Side-chain replacements in a minibinder against a HIT domain protein

The target was a HIT domain-containing protein from Pseudomonadota, possibly one domain of a longer chain. The site comprised its N-terminal helix and neighboring strands, a patch near a later helix, and its C-terminal tail.

Target sequence: MADLHPRLAADTYSLGRFPLSRLLLMNDRTYPWFILVPDREGVSEIQDLSQEDQIALIRESSLLSRAIRATLHPTRINVAALGNMVPQLHVHHIARFEDDPAWPGPVWGFGPAIPYLIPEVRSRIQPLAARLGEDFVLDPQWRAMKVAGVR

Starting design, a helical minibinder of 92 residues: GEEDDEELDEEEVEDVIIEYREENSEELQARLNFINNSEDPEAHKKLDEFDEKLEKAKTRKEVIKILKELKAYINEYFKKHGIELDPEREII

Modelled complex:
Amino acid sequence: MADLHPRLAADTYSLGRFPLSRLLLMNDRTYPWFILVPDREGVSEIQDLSQEDQIALIRESSLLSRAIRATLHPTRINVAALGNMVPQLHVHHIARFEDDPAWPGPVWGFGPAIPYLIPEVRSRIQPLAARLGEDFVLDPQWRAMKVAGVR
Amino acid sequence: GEEDDEELDEEEVEDVIIEYREENSEELQARLNFINNSEDPEAHKKLDEFDEKLEKAKTRKEVIKILKELKAYINEYFKKHGIELDPEREII
Repeated sequence: MADLHPRLAADTYSLGRFPLSRLLLMNDRTYPWFILVPDREGVSEIQDLSQEDQIALIRESSLLSRAIRATLHPTRINVAALGNMVPQLHVHHIARFEDDPAWPGPVWGFGPAIPYLIPEVRSRIQPLAARLGEDFVLDPQWRAMKVAGVR
Repeated sequence: GEEDDEELDEEEVEDVIIEYREENSEELQARLNFINNSEDPEAHKKLDEFDEKLEKAKTRKEVIKILKELKAYINEYFKKHGIELDPEREII
């Protein structure tokens, strides 16, 4: 298992895992903002992945995007990999609405983050998880029967 | 206080946890997220132990005591491992 870059680990909730990628939620409830991180060491950009893993990443991105569309009905989904501050390959998937605060610009650099409360994270992921496919493994902390805690 | 000794149900315990995390700043939540997202099974087991204690807690006083112990554990974890999180959020 590849370690998450400290900034990614600190700024996100881990929602679960696809066969290749970890699925993270950015801790900014202003935007429904998901991140795929391929679980491979030493990968900074897409071309660093094997051809098979590049295909897996796109399949997982497509699964995530379909789930976002089906549950959140955004105007658009923005997909981006930046890497200037956090070199570990991570691919943002951000549900955008014409009335969101940054529209039509990118979400980066627009105002301060507004952190989630734990129940809000749970509400975000539970409908999505049902649509992420049989190979997606939801993190146990987000299951409906989980009592509130710190793990 | 007397309010701190009142028995709480599961929902009220969750409210105390949420309140404590909000009052103790964005930094505490980021550090907790860091540990939960890490590949450190010993740290994860320790957090599981705190969750077990919280599940059994019946009063606000008990919940707050457990959360203070958690905060102390997190502080020692970061000190022991020499981990510093950049407080400035940059474009990632």

All structures and binding outcomes described here were predicted by a model, and none was measured experimentally. Each mutant was compared with the parent sequence, the best design up to that point.

The first mutant, Ala30Val, altered a residue in binder helix 2 that grazed target Ala10. Computed binding went down, and the model could not place the binder with confidence. With no reliable contacts to read, one can only suggest that branched valine crowded the site or suited the helix less well.

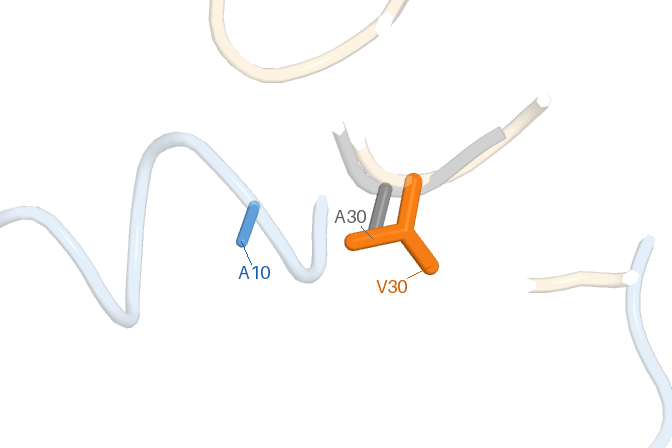
Ala30Val near target Ala10, with the old side chain in gray, the new one in orange and the target in blue. Each close-up shows one of several predicted models, with close polar atoms joined by dashes; the discussion ignores those that don't recur across predictions.

Glu22Asp shortened an acid in binder helix 1 that rested against target Leu117. Computed binding held level, and Glu22 stayed. Aspartate still reached Leu117, so the extra methylene of glutamate appeared dispensable.

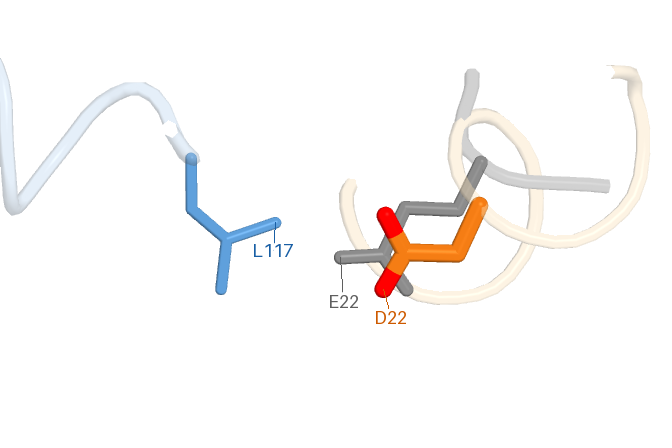
Glu22Asp beside target Leu117.

Asn37Tyr + Asp48Tyr changed two polar binder residues. Asn37, in helix 2, lay against target Leu4 and Ala9 and hydrogen-bonded to the backbone of Ala9, Thr12 and Ser14. Asp48, in helix 3, formed a salt bridge with target Arg151. The pair sent computed binding down and left the binder's placement uncertain. Bulky rings probably could not reproduce these short polar links, though neither replacement was tested alone.

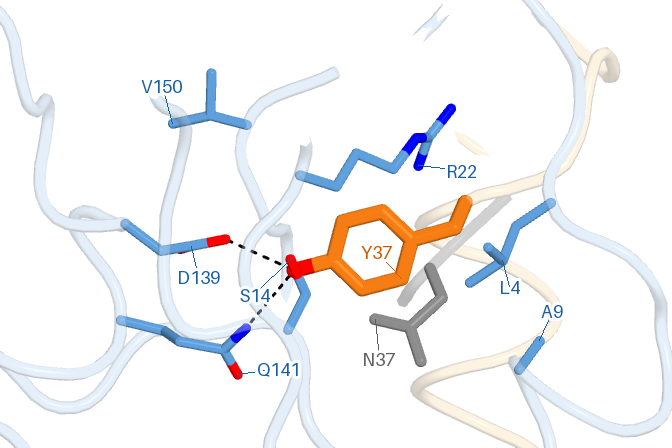
Asn37Tyr with nearby target residues, including Leu4, Ala9, Ser14 and Arg22.

Leu47His replaced a leucine in binder helix 3 that leaned on target Arg151. There was no clear change in computed binding, and leucine was retained. Histidine met target Val150 instead, while binder Asn36 and Asp51 lost hydrogen bonds to the tail's backbone. The new contact may have offset those losses.

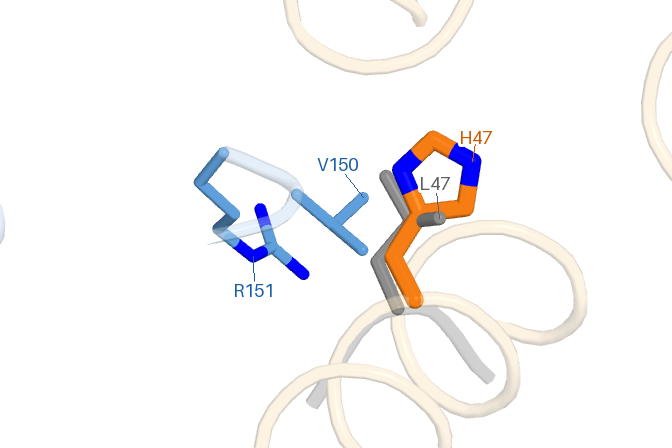
Leu47His beside target Val150 and Arg151.

Glu39Asn removed a charge from the binder loop after helix 2, where glutamate touched target Met1 and formed salt bridges with Arg17 and Arg22. Computed binding went up, and this mutant became the parent sequence. Asparagine gave up the salt bridges but stayed against Met1, hydrogen-bonding to its backbone and to target Asp3. An amide can donate hydrogen bonds where a carboxylate cannot, which likely made it a better neighbor for Asp3.

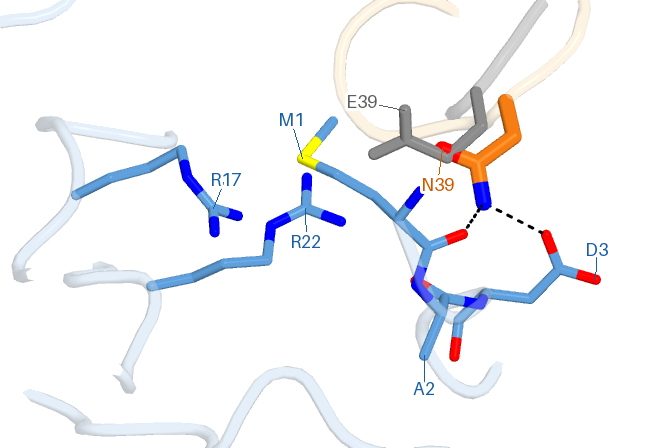
Glu39Asn among target Met1, Ala2, Asp3, Arg17 and Arg22.

Asp51Tyr put a ring in binder helix 3, where aspartate contacted target Gly149 and hydrogen-bonded to the backbone of Val150. With it, computed binding rose, and the replacement was carried forward. Tyrosine lay against target Val150 and Arg151, and binder Glu55 gained contact with target Ala148. The broader packing surface may have outweighed the losses, which included the hydrogen bond from binder Asn36 to the tail.

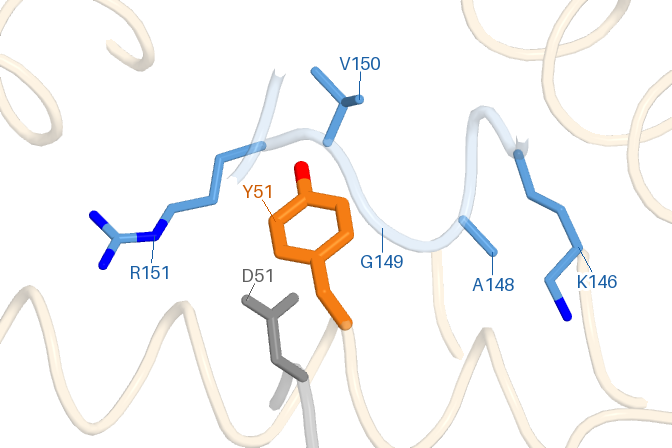
Asp51Tyr along the target tail, including Gly149, Val150 and Arg151.

Arg21Gln + Tyr51Asp changed binder helix 1 and returned position 51 to aspartate. Arg21 had touched target Ile118 and hydrogen-bonded to the backbone of Val150, while Tyr51 had covered target Val150 and Arg151. Computed binding went up, and the parent sequence now carried Gln21, Asn39 and Asp51. Glutamine only brushed Ile118, but Asp51 formed a salt bridge with target Lys146 and hydrogen-bonded to the backbone of Val150 and Arg151. This mutant differed from the earlier Glu39Asn design only by Arg21Gln, so glutamine was favored when aspartate occupied position 51. Removing the long arginine perhaps let the tail settle against helix 3. Tyrosine was never tested alongside Gln21.

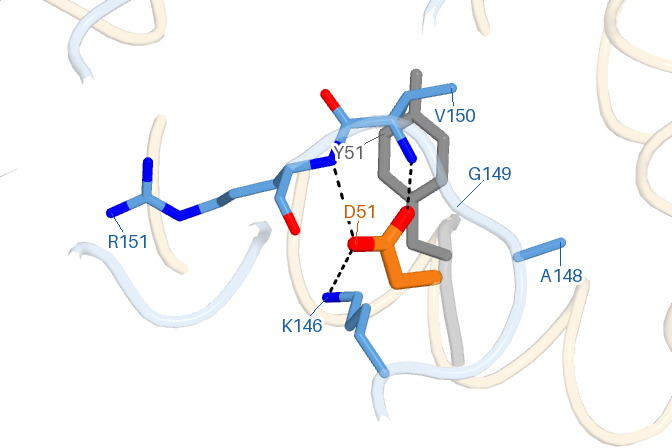
Tyr51Asp with target Lys146, Ala148, Gly149, Val150 and Arg151.

Asp51Ser trimmed the binder aspartate that now held target Lys146 and the tail's backbone. Computed binding fell, so Asp51 remained. Serine made only glancing contact with target Val150. It was probably too small to supply either the polar network of aspartate or the packing surface of tyrosine.

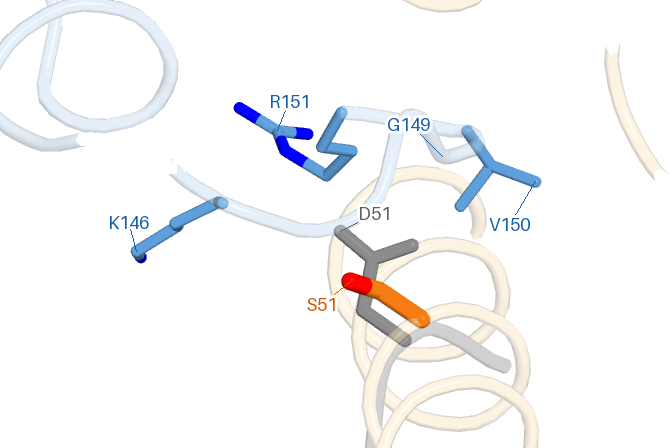
Asp51Ser near target Lys146, Gly149, Val150 and Arg151.

Asp48Ser, a turn away on the same helix, replaced the acid paired with target Arg151. This lowered computed binding and was not kept. Serine scarcely reached the arginine, making the lost salt bridge the likely cause, consistent with the earlier mutant containing Asp48Tyr.

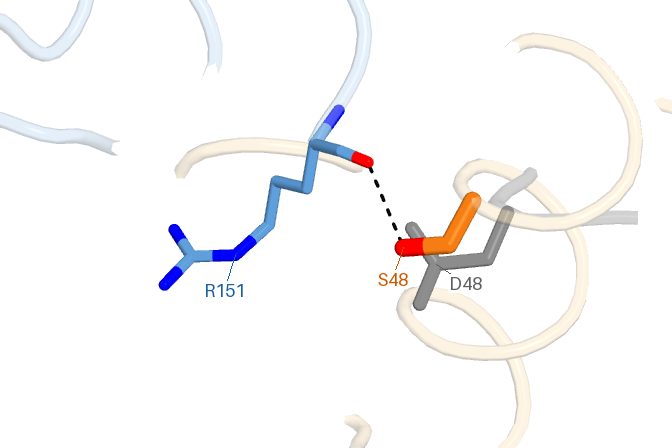
Asp48Ser beside target Arg151.

Glu6Arg reversed a charge in the binder's N-terminal loop, at a position with no lasting target contact. Computed binding was essentially unchanged, and Glu6 stayed. Arginine found no steady partner either, presumably because it lay too far from the interface.

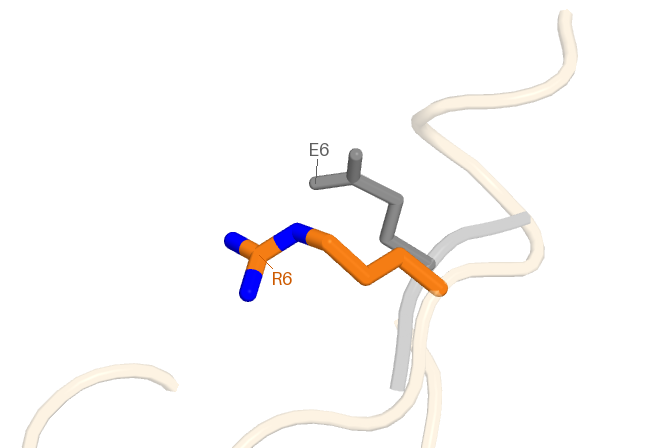
Glu6Arg, with no target residue close enough to be drawn.

Glu55Met exchanged an acid in binder helix 3, which touched target Val147, for a nonpolar side chain. Computed binding stayed about where it was, as did the parent sequence. Methionine made no persistent target contact, suggesting that this touch on Val147 contributed little.

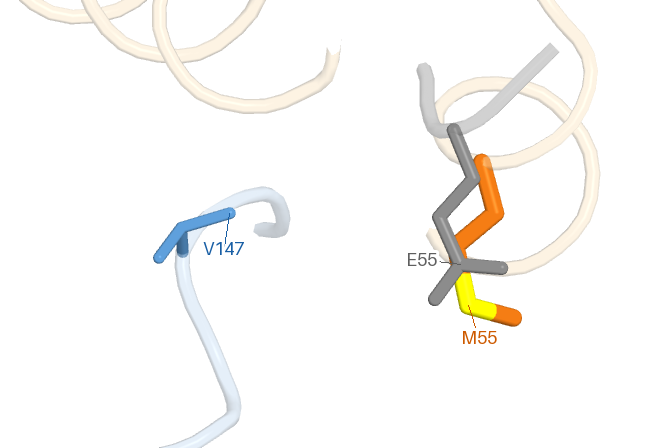
Glu55Met near target Val147.

Phe34Tyr added a hydroxyl to the ring in binder helix 2 that sat against target Pro6 and Ala10. The effect on computed binding was negligible, and phenylalanine was retained. Tyrosine preserved that packing, and its backbone hydrogen-bonded to the backbone of target Ala9. The shared ring seemed to matter more than the hydroxyl.

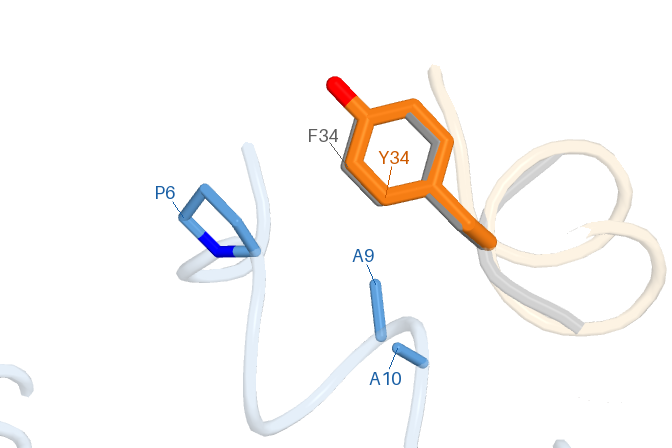
Phe34Tyr with target Pro6, Ala9 and Ala10.

Gln21Glu + Ala30Ser altered the binder glutamine that skimmed target Ile118 and the alanine that now nestled against target Ala10. Computed binding dropped, and neither replacement was kept. Both new residues made much the same contacts as before. Elsewhere, binder Ile17 lost target Ala148, and binder Gln29 traded packing against target Tyr13 for hydrogen bonds to other residues. The added charge or serine's weaker helix preference might have been responsible, but the pair left this unresolved.

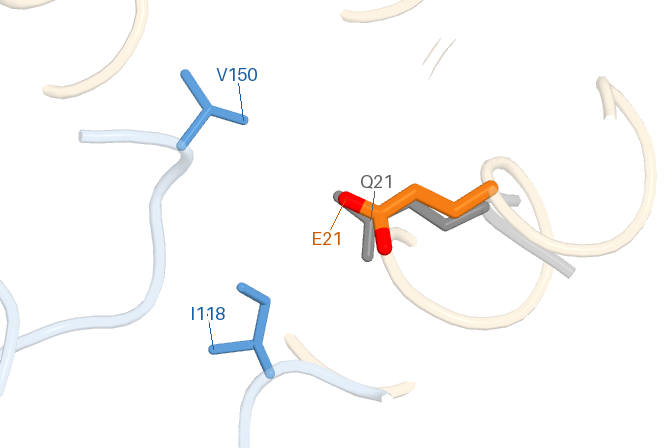
Gln21Glu near target Ile118 and Val150.

Asn24Glu + Glu90Gln changed two binder loop residues, neither in steady contact with the target. Computed binding hardly moved, and the parent sequence stood. Glu24 remained free of the target and Gln90 only grazed target Met85 and Trp108, so both positions appeared peripheral.

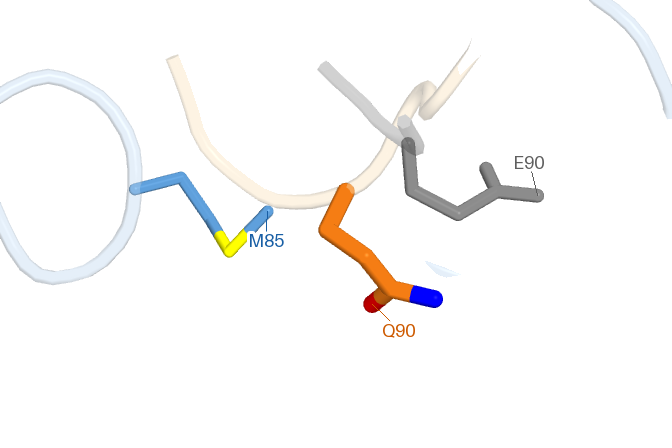
Glu90Gln near target Met85.

Ile91Val shortened a residue near the binder's C terminus that contacted target Arg7, Asp11 and Met26. It left computed binding about the same and was not adopted. Valine kept only the Arg7 contact, which suggested that the others added little.

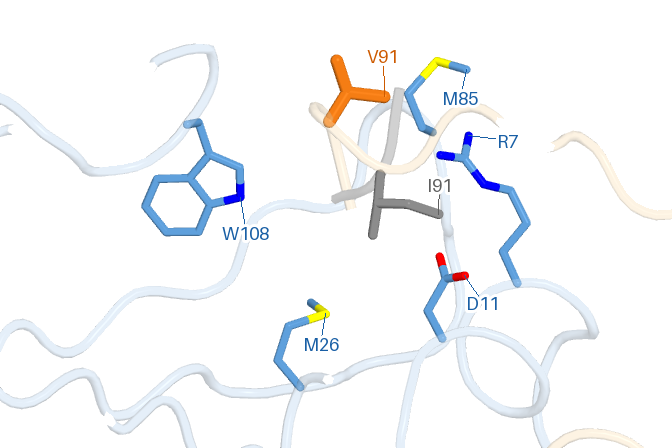
Ile91Val among target Arg7, Asp11, Met26, Met85 and Trp108.

The best design overall was the starting sequence with Arg21Gln + Glu39Asn. Its computed binding was far above that of the start, and its interface was predicted with confidence.

Final design: GEEDDEELDEEEVEDVIIEYQEENSEELQARLNFINNSNDPEAHKKLDEFDEKLEKAKTRKEVIKILKELKAYINEYFKKHGIELDPEREII

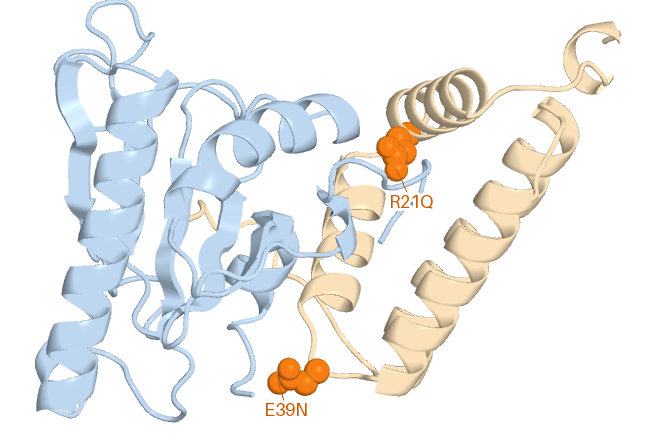
The final complex, with the target in pale blue, the binder in pale orange and the Arg21Gln and Glu39Asn side chains as orange spheres.

Taken together, the predictions favored a binder that held both ends of the target chain. At the C-terminal tail, they favored binder Asp48 opposite target Arg151, and a residue at position 51 able to engage the tail. Tyrosine outperformed aspartate there alongside Arg21, but the best combination tested was Asp51 with neutral Gln21. At the target's N-terminal end, they favored a hydrogen-bonding amide over glutamate at binder position 39. The modelled interface there also rested on binder Asn33 and Asn37 bonding to the target backbone, a small Ala30, and an aromatic ring at position 34. Binder Glu14, Ile17 and Ile18 added a salt bridge and nonpolar packing from helix 1, but were never varied.

The predictions argued against serine at binder position 48 or 51, valine at 30, and the pairs Asn37Tyr + Asp48Tyr and Gln21Glu + Ala30Ser. The replacements tried at binder positions 6, 22, 24, 34, 47, 55, 90 and 91 were tolerated without raising computed binding.